# Changing a nanobody's contacts with an ATP-cone domain

A single histidine, the only one in the sequence, sits on a helix of the target, an ATP-cone domain-containing protein from an Oscillospiraceae bacterium. The binder was a nanobody, numbered here sequentially along its chain.

Target: MRIIKRSGQNEKFSLNKLRLSVTYASDRSGKPLNKGDLDVVVSEIMQIIGNRDSIKSVHIKMITAGVLYVLGFREISKQYSDFKV

Starting nanobody: QVQLVESGGGLVQAGGSLRLSCAVSGRISSIIFMGWFRQAPGKEREFVATILVYSGRLLYADSVKGRFTISRDTAKNMVFLQMNSLKIEDTALYYCAVLVVDLSDNEDDSYLPMYWGQGTQVTVSS

Predicted starting complex, target first:
């Protein structure tokens, strides 16, 4: 699966890179995710993304921030992105 | 655009039950989460329960687990929250919410596309 950046540039999707980005936000939040919660967050993101050939990076950010928010990880969602709610 | 209307709130004694309903209308095909949040006076809005539309997974805040049940009626575009064994600390304004991400559409990267109802008051008395 390819990520289409705002610049129009493509890059290959990396599950590890996604996990690292969530972990980064989690560590800055003061109440970091445990491994089980991180696995649930990533699993839900991957199910929403599905088997697409490509996805825009802004949509990955919205899905990721949204998953964090609706699972009750509001501070981590805020650390992940600057989306207003 | 999506609109949400909550109903079913009221005054109930501790240990009692209430069933909240949320009617969802508008562009519903792009909803990826449906859920309930609550806000007590002077507190921040907190997560209560959610349905993750793609996985079917149901998730609950620890404070309500085993007492509250979220469900949906897809044919009628309804979301429900069955609240049992209510406690005084469950007193809050309860909001239905959905997250809408249309992967084929344009992006507004300033807002998380959450839609909220007006809220329905739940008051639990001793």
């Amino acid at each position: 699966m390819r990520i289409i950046k705002r610049s129009g540039q493509n890059e290959k999707f990396s599950l590890n890179k996604l996990r690292l980005s969530v972990t980064y936000a989690s560590d800055r939040s003061g109440k970091p995710l445990n491994k089980g919660d991180l696995d649930v967050v990533v699993s839900e993101i991957m199910q929403i993304i599905g088997n697409r050939d490509s996805i825009k990076s802004v949509h990955i950010k919205m899905i990721t921030a949204g998953v964090l928010y609706v699972l009750g990880f509001r501070e981590i969602s805020k650390q992940y992105s600057d989306f207003k709610v | 655009q999506v609109q949400l209307v909550e109903s079913g709130g009221g005054l109930v004694q501790a240990g009692g039950s209430l069933r909240l309903s949320c009617a969802v209308s508008g562009r519903i095909s792009s909803i990826i989460f449906m859920g309930w949040f609550r806000q007590a006076p002077g507190k921040e809005r907190e997560f209560v329960a959610t349905i993750l539309v793609y996985s079917g997974r149901l998730l609950y805040a620890d404070s309500v687990k085993g007492r509250f049940t979220i469900s949906r009626d897809t044919a009628k575009n309804m979301v429900f929250l069955q609240m049992n064994s209510l406690k005084i600390e469950d007193t809050a304004l309860y909001y239905c919410a959905v997250l809408v991400v249309d992967l084929s559409d344009n992006e507004d990267d300033s807002y998380l596309p959450m839609y909220w109802g007006q809220g329905t008051q739940v008051t639990v008395s001793s």

All structures were models, and calculation rather than experiment decided whether a change helped, hurt or left binding alone. Each trial began from the best design so far and was compared with it.

## Trial 1: phenylalanine 33 to leucine

This CDR1 change was predicted to impair binding severely, and no reliable complex emerged. Phe33 had rested against the target's Ile48, Gly66, Val67 and Val70. Glycine leaves room on a helix surface, which a broad ring probably filled better than leucine could.

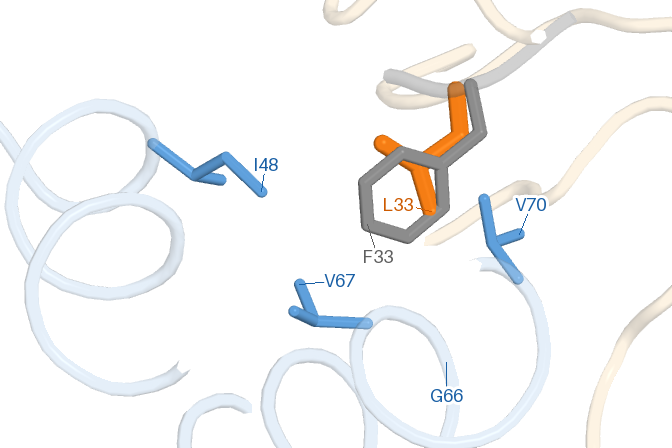
Phenylalanine 33 to leucine near the target's Ile48, Gly66, Val67 and Val70, with the old side chain gray, the new one orange and target residues blue. The close-ups each come from a single predicted structure, whose polar contacts are dashed; the text counts only contacts that most of the models share.

## Trial 2: serine 55 to glycine, serine 110 to proline

Computed binding fell sharply, leaving the placement uncertain. Ser55 in CDR2 had hydrogen-bonded to the target's Glu44, and Ser110 in CDR3 had paired backbones with the target's Lys84. Glycine has no hydroxyl and proline no backbone NH, so either could have been responsible.

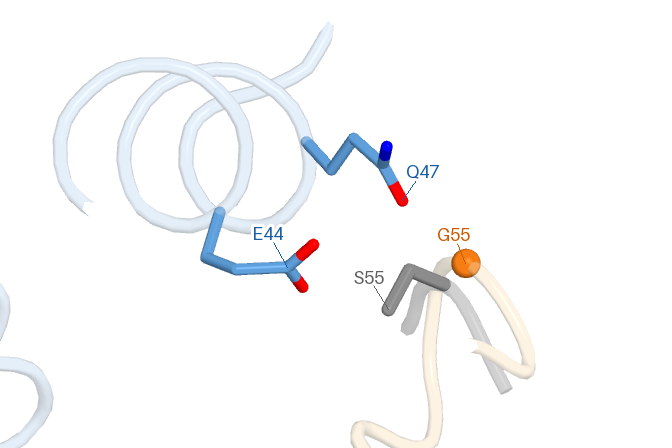
Serine 55 to glycine beside the target's Glu44 and Gln47.

## Trial 3: phenylalanine 33 to tyrosine, aspartate 109 to glutamate, methionine 114 to glutamate

The calculation strongly disfavored this set and gave no trustworthy model. Besides altering the Phe33 ring, it lengthened Asp109, which had formed a salt bridge with the target's Arg6. It also put a charge where Met114 had covered the target's Tyr69 and Val70. Burying that charge could have been costly, but the effects were not separated.

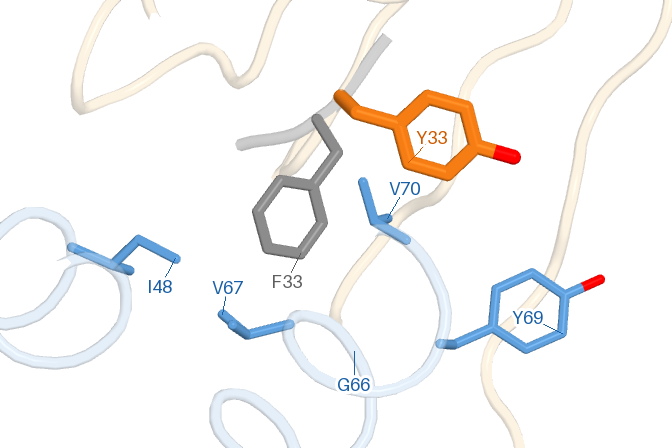
Phenylalanine 33 to tyrosine among the target's Ile48, Gly66, Val67, Tyr69 and Val70.

## Trial 4: leucine 52 to phenylalanine, aspartate 108 to serine

Predicted binding stayed about the same, and the pair was not kept. In CDR2, Phe52 retained leucine's contacts with the target's Glu44 and Leu71 and reached Val67 and Val70 too. Position 108 only grazed the target with either residue. The wider contact brought no evident net benefit.

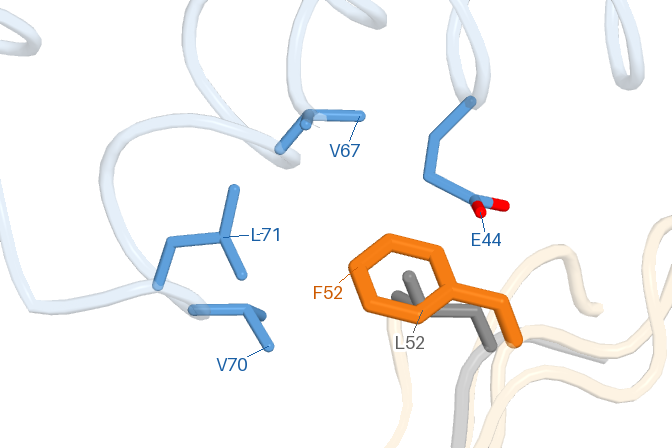
Leucine 52 to phenylalanine with the target's Glu44, Val67, Val70 and Leu71.

## Trial 5: serine 55 to lysine, aspartate 105 to serine

This variant was a poorer predicted binder. Lys55 gave up serine's hydrogen bond to the target's Glu44 and, despite its complementary charge, merely brushed Gln47. The binder's Leu52 and Leu59 also lost the target's Leu71. Position 105 stayed peripheral, making the CDR2 change the likelier cause.

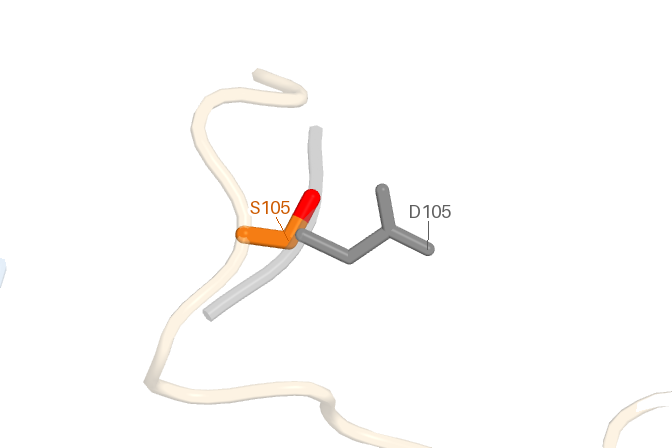
Aspartate 105 to serine, with no target residue near enough to draw.

## Trial 6: tyrosine 54 to phenylalanine, valine 101 to phenylalanine, leucine 103 to valine

The trio came out far behind in the prediction, without a dependable complex. Tyr54 had lain against the target's Gln47 and Ile48, Leu103 had met Arg52 and His59, and Val101 had skimmed His59, Met62 and Ile63. Crowding at 101, shorter reach at 103 or the missing hydroxyl could each have contributed.

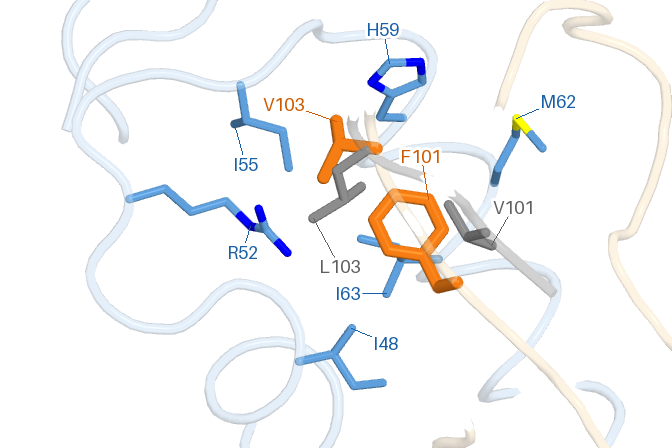
Leucine 103 to valine and valine 101 to phenylalanine near the target's Arg52, His59, Met62 and Ile63.

## Trial 7: isoleucine 32 to methionine, aspartate 109 to serine

Computed binding went down. Met32 in CDR1 kept the target's Ile48 and added Ile63, but neutral Ser109 lost the salt bridge to Arg6 and most of its contact with Phe83. Those losses may have outweighed the gain.

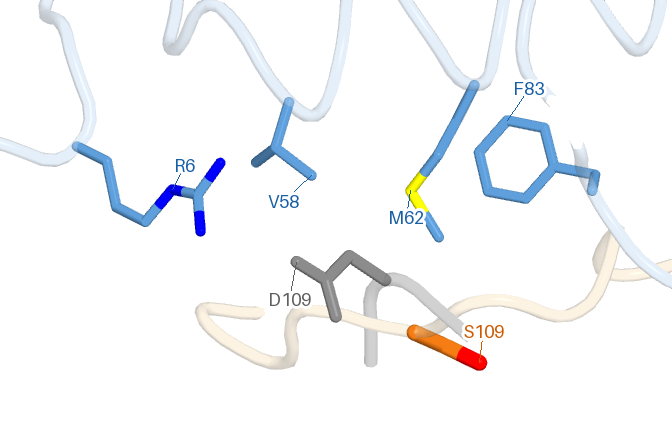
Aspartate 109 to serine near the target's Arg6, Val58, Met62 and Phe83.

## Trial 8: leucine 103 to tryptophan

The prediction was essentially unchanged, so the starting sequence remained the best design so far. Trp103 extended leucine's contacts with the target's Arg52 and His59 to Ile48, Ile55 and Ile63. Meanwhile, the binder's Ser110 and Tyr111 left the target's Lys84, and Leu52 left Leu71. The large ring apparently fitted, with offsetting costs elsewhere.

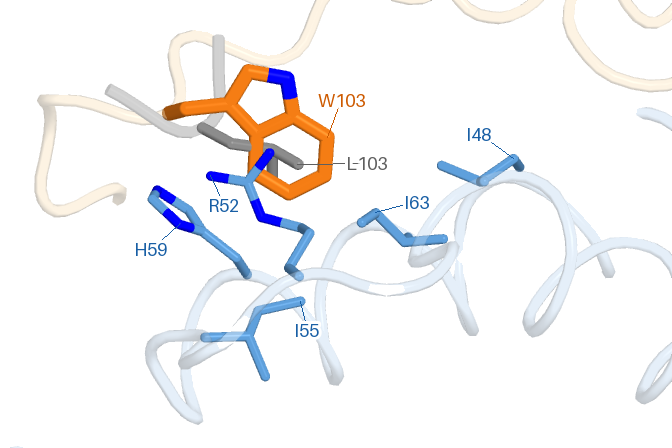
Leucine 103 to tryptophan among the target's Ile48, Arg52, Ile55, His59 and Ile63.

## Trial 9: isoleucine 32 to glutamate, leucine 99 to isoleucine, leucine 103 to proline

Together these were predicted to impair binding greatly, and no convincing arrangement was found. Glu32 introduced a charge where isoleucine had touched the target's Ile48, while Pro103 shortened a contacting side chain and constrained CDR3. Both seemed harsher than exchanging isomers at 99, beside the target's Gly66, though none was tested alone.

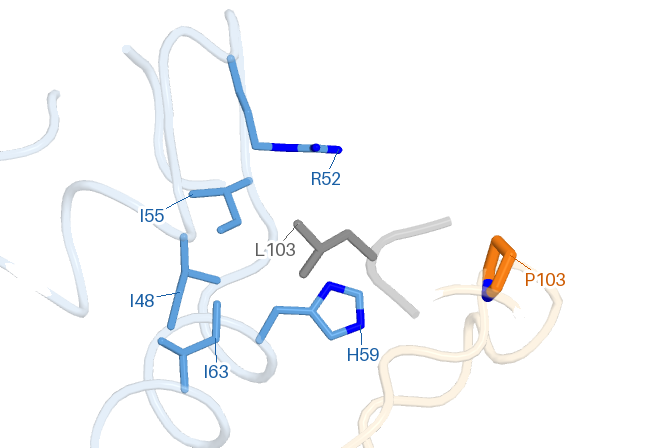
Leucine 103 to proline, overlaid on the earlier design's pose, near the target's Arg52, Ile55, His59 and Ile63.

## Trial 10: aspartate 102 to serine, leucine 103 to isoleucine

Computed binding dropped steeply, with no credible docking. Asp102 had only brushed the target's His59, although it might have supported the loop's shape. Isoleucine branches nearer the backbone than leucine and may have fitted poorly against the target's Arg52 and His59. Like valine and proline at 103, it never appeared alone.

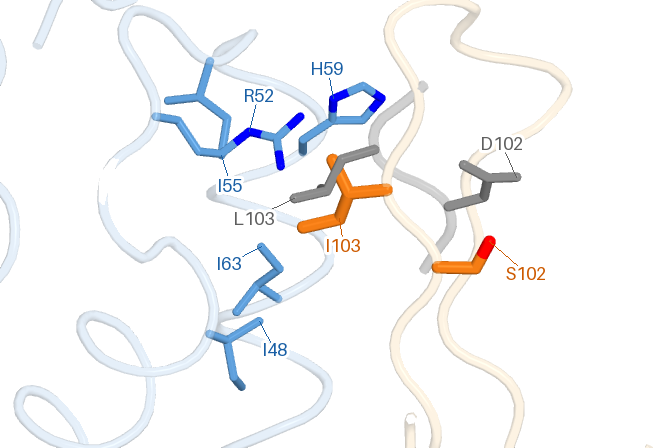
Leucine 103 to isoleucine and aspartate 102 to serine near the target's Arg52, Ile55, His59 and Ile63.

## Trial 11: leucine 99 to isoleucine, leucine 103 to phenylalanine

This pair came out ahead in the prediction and became the best design so far. Ile99 touched the target's Gly66 as leucine had. Phe103 kept the target's Arg52 and His59 and added Ile55 and Ile63. The binder's Val101 and Asp102 also engaged His59, the latter through a backbone hydrogen bond, while Ser110 and Tyr111 released the target's Lys84. A flat ring plausibly suited this largely nonpolar pocket, but Ile99 may have shared the credit.

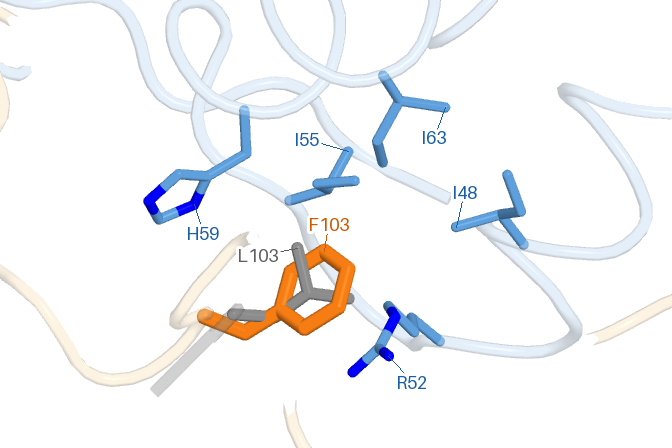
Leucine 103 to phenylalanine among the target's Ile48, Arg52, Ile55, His59 and Ile63.

## Trial 12: serine 110 to threonine

The calculation favored this change, and it was carried forward. Ser110 had by then no steady partner, whereas Thr110 leaned on the target's Lys61 and Ser81. The binder's Asp105 gained a hydrogen bond to the target's His59, and Glu107 and Tyr111 met Met62. The extra methyl group may have helped seat the loop.

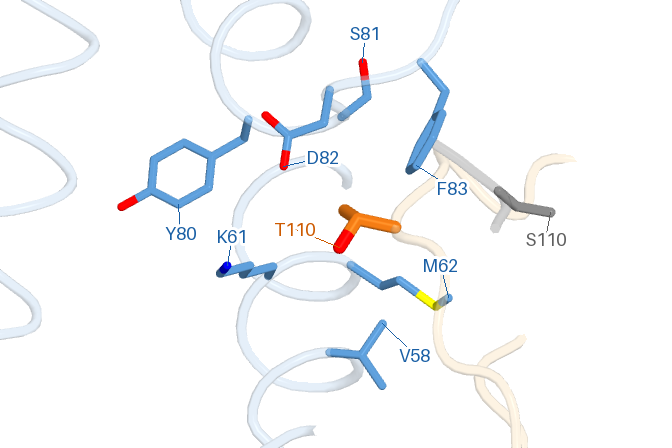
Serine 110 to threonine, with the old binder overlaid on the new pose, near the target's Lys61, Met62 and Ser81.

## Trial 13: isoleucine 99 to arginine, glutamate 107 to tyrosine

Predicted binding declined, and the pair was dropped. Position 99 moved from the target's Gly66 to Phe83, and 107 from Met62 to Lys56. The contacts gained by the binder's Asp105 and Tyr111 in the previous trial disappeared, suggesting that CDR3 had settled less favorably.

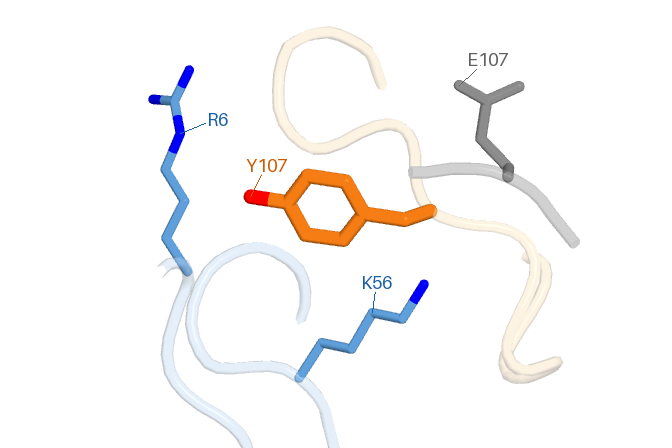
Glutamate 107 to tyrosine, with the old binder overlaid on the new pose, near the target's Arg6 and Lys56.

## Trial 14: isoleucine 99 to arginine, valine 101 to isoleucine

The result was a better predicted binder, and both changes were kept. Arg99 only skimmed the target's Phe83 and Val85, while the longer Ile101 retained His59 and reached Ile63. The binder's Asp108 gained a salt bridge to the target's Arg6, and Asp105 now bonded to His59 through its backbone. Fuller nonpolar packing at 101 seemed the likelier benefit, although it was not isolated.

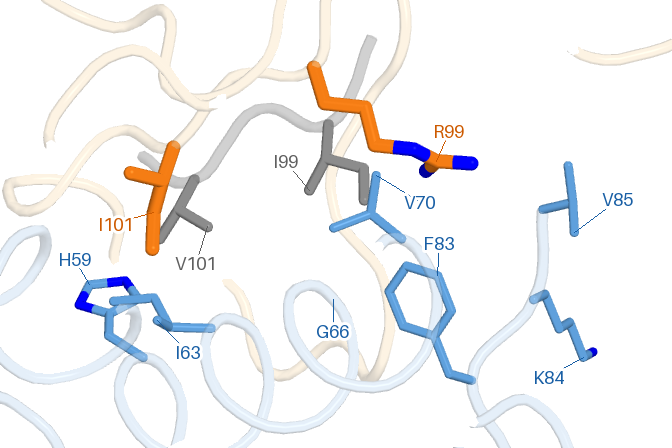
Valine 101 to isoleucine and isoleucine 99 to arginine near the target's His59, Ile63, Gly66, Phe83 and Val85.

## Trial 15: phenylalanine 33 to tyrosine

On its own, this change was predicted to impair binding and was discarded. Tyr33 held the target's Val70 but lost Ile48, Gly66 and Val67. CDR3 also lost polar links to the target's Arg6, Lys56 and His59. The nonpolar patch probably had no comfortable place for a hydroxyl.

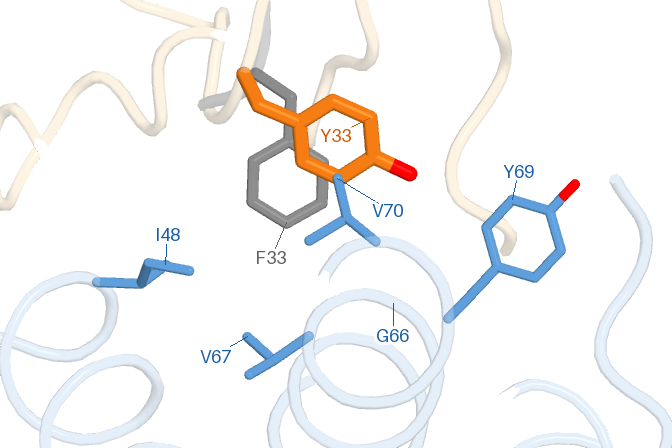
Phenylalanine 33 to tyrosine against the target's Ile48, Gly66, Val67, Tyr69 and Val70.

## Trial 16: phenylalanine 103 to tyrosine, asparagine 106 to tyrosine

These changes fell far behind in the prediction, and the complex could not be modelled reliably. Tyr103 added a hydroxyl to the ring that had contacted the target's Ile55 and Ile63. Tyr106 replaced an asparagine hydrogen-bonded to the target's Lys56. Either a buried polar group or the loss of that bond could have been to blame.

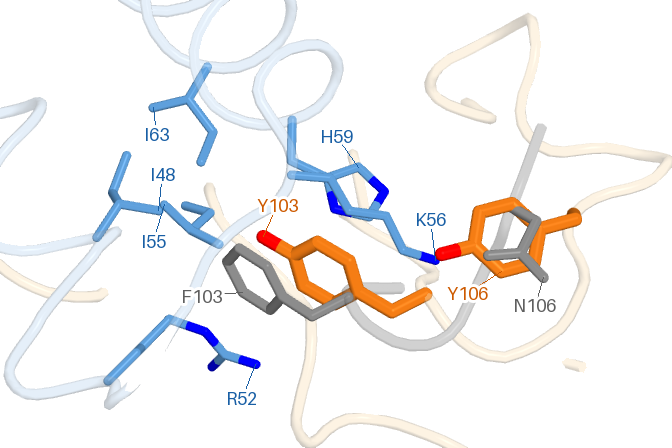
Phenylalanine 103 to tyrosine and asparagine 106 to tyrosine, overlaid on the earlier design's pose, near the target's Ile55, Lys56, His59 and Ile63.

## Trial 17: aspartate 105 to leucine, glutamate 107 to tyrosine, threonine 110 to leucine

Computed binding went up, and all three were kept. Leu105 preserved the backbone hydrogen bond to the target's His59, which needed no acidic side chain. Glu107 and Thr110 had been making only glancing contacts, but Tyr107 lay against the target's His59 and Met62, and Leu110 against Lys61, Met62 and Ser81. The binder's Ile101 also reached Met62.

Nonpolar cover around that methionine may have outweighed the loss of Asp108's salt bridge to the target's Arg6. Tyr107 had contacted Lys56 instead in trial 13, so its placement apparently depended on its neighbors.

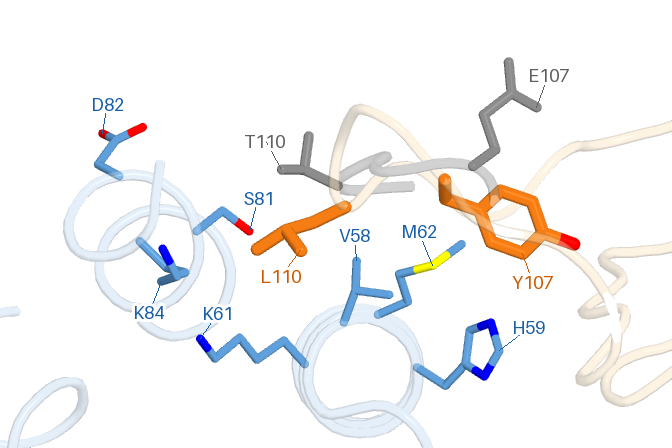
Threonine 110 to leucine and glutamate 107 to tyrosine near the target's His59, Lys61, Met62 and Ser81.

## The resulting design

The design from trial 17 was the best overall, a far better predicted binder than the start, with a confidently modelled interface. It carried Arg99, Ile101, Phe103, Leu105, Tyr107 and Leu110, all in CDR3.

Final nanobody: QVQLVESGGGLVQAGGSLRLSCAVSGRISSIIFMGWFRQAPGKEREFVATILVYSGRLLYADSVKGRFTISRDTAKNMVFLQMNSLKIEDTALYYCAVRVIDFSLNYDDLYLPMYWGQGTQVTVSS

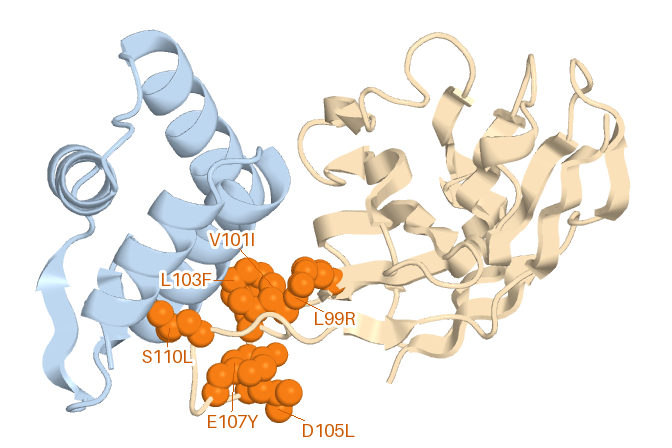
The final complex, with the target pale blue, the binder pale orange and side chains that differ from the start as orange spheres.

## What this target wants from a binder

The predictions favored nonpolar cover along the target's helix from His59 to Leu71. Around His59, Met62 and Ile63, that meant isoleucine at binder position 101, phenylalanine at 103 and a backbone hydrogen bond from 105. Tyrosine at 107 and leucine at 110 completed the cover, though most of these residues were favored only in combination.

Over the target's Gly66, Val67 and Val70, the calculation preferred phenylalanine at binder position 33 to both leucine and tyrosine. The best model also kept Ile32 and Tyr54 against the target's Ile48, Leu52 and Leu59 against Val70, and Ser55 and Arg57 as polar partners for Glu44.

Variants with valine, isoleucine, proline or tyrosine at 103, acids at 32 or 114, or a replacement for Ser55 were all disfavored, though each carried other changes. Bulk alone was not enough, since tryptophan at 103 added contacts without improving predicted binding.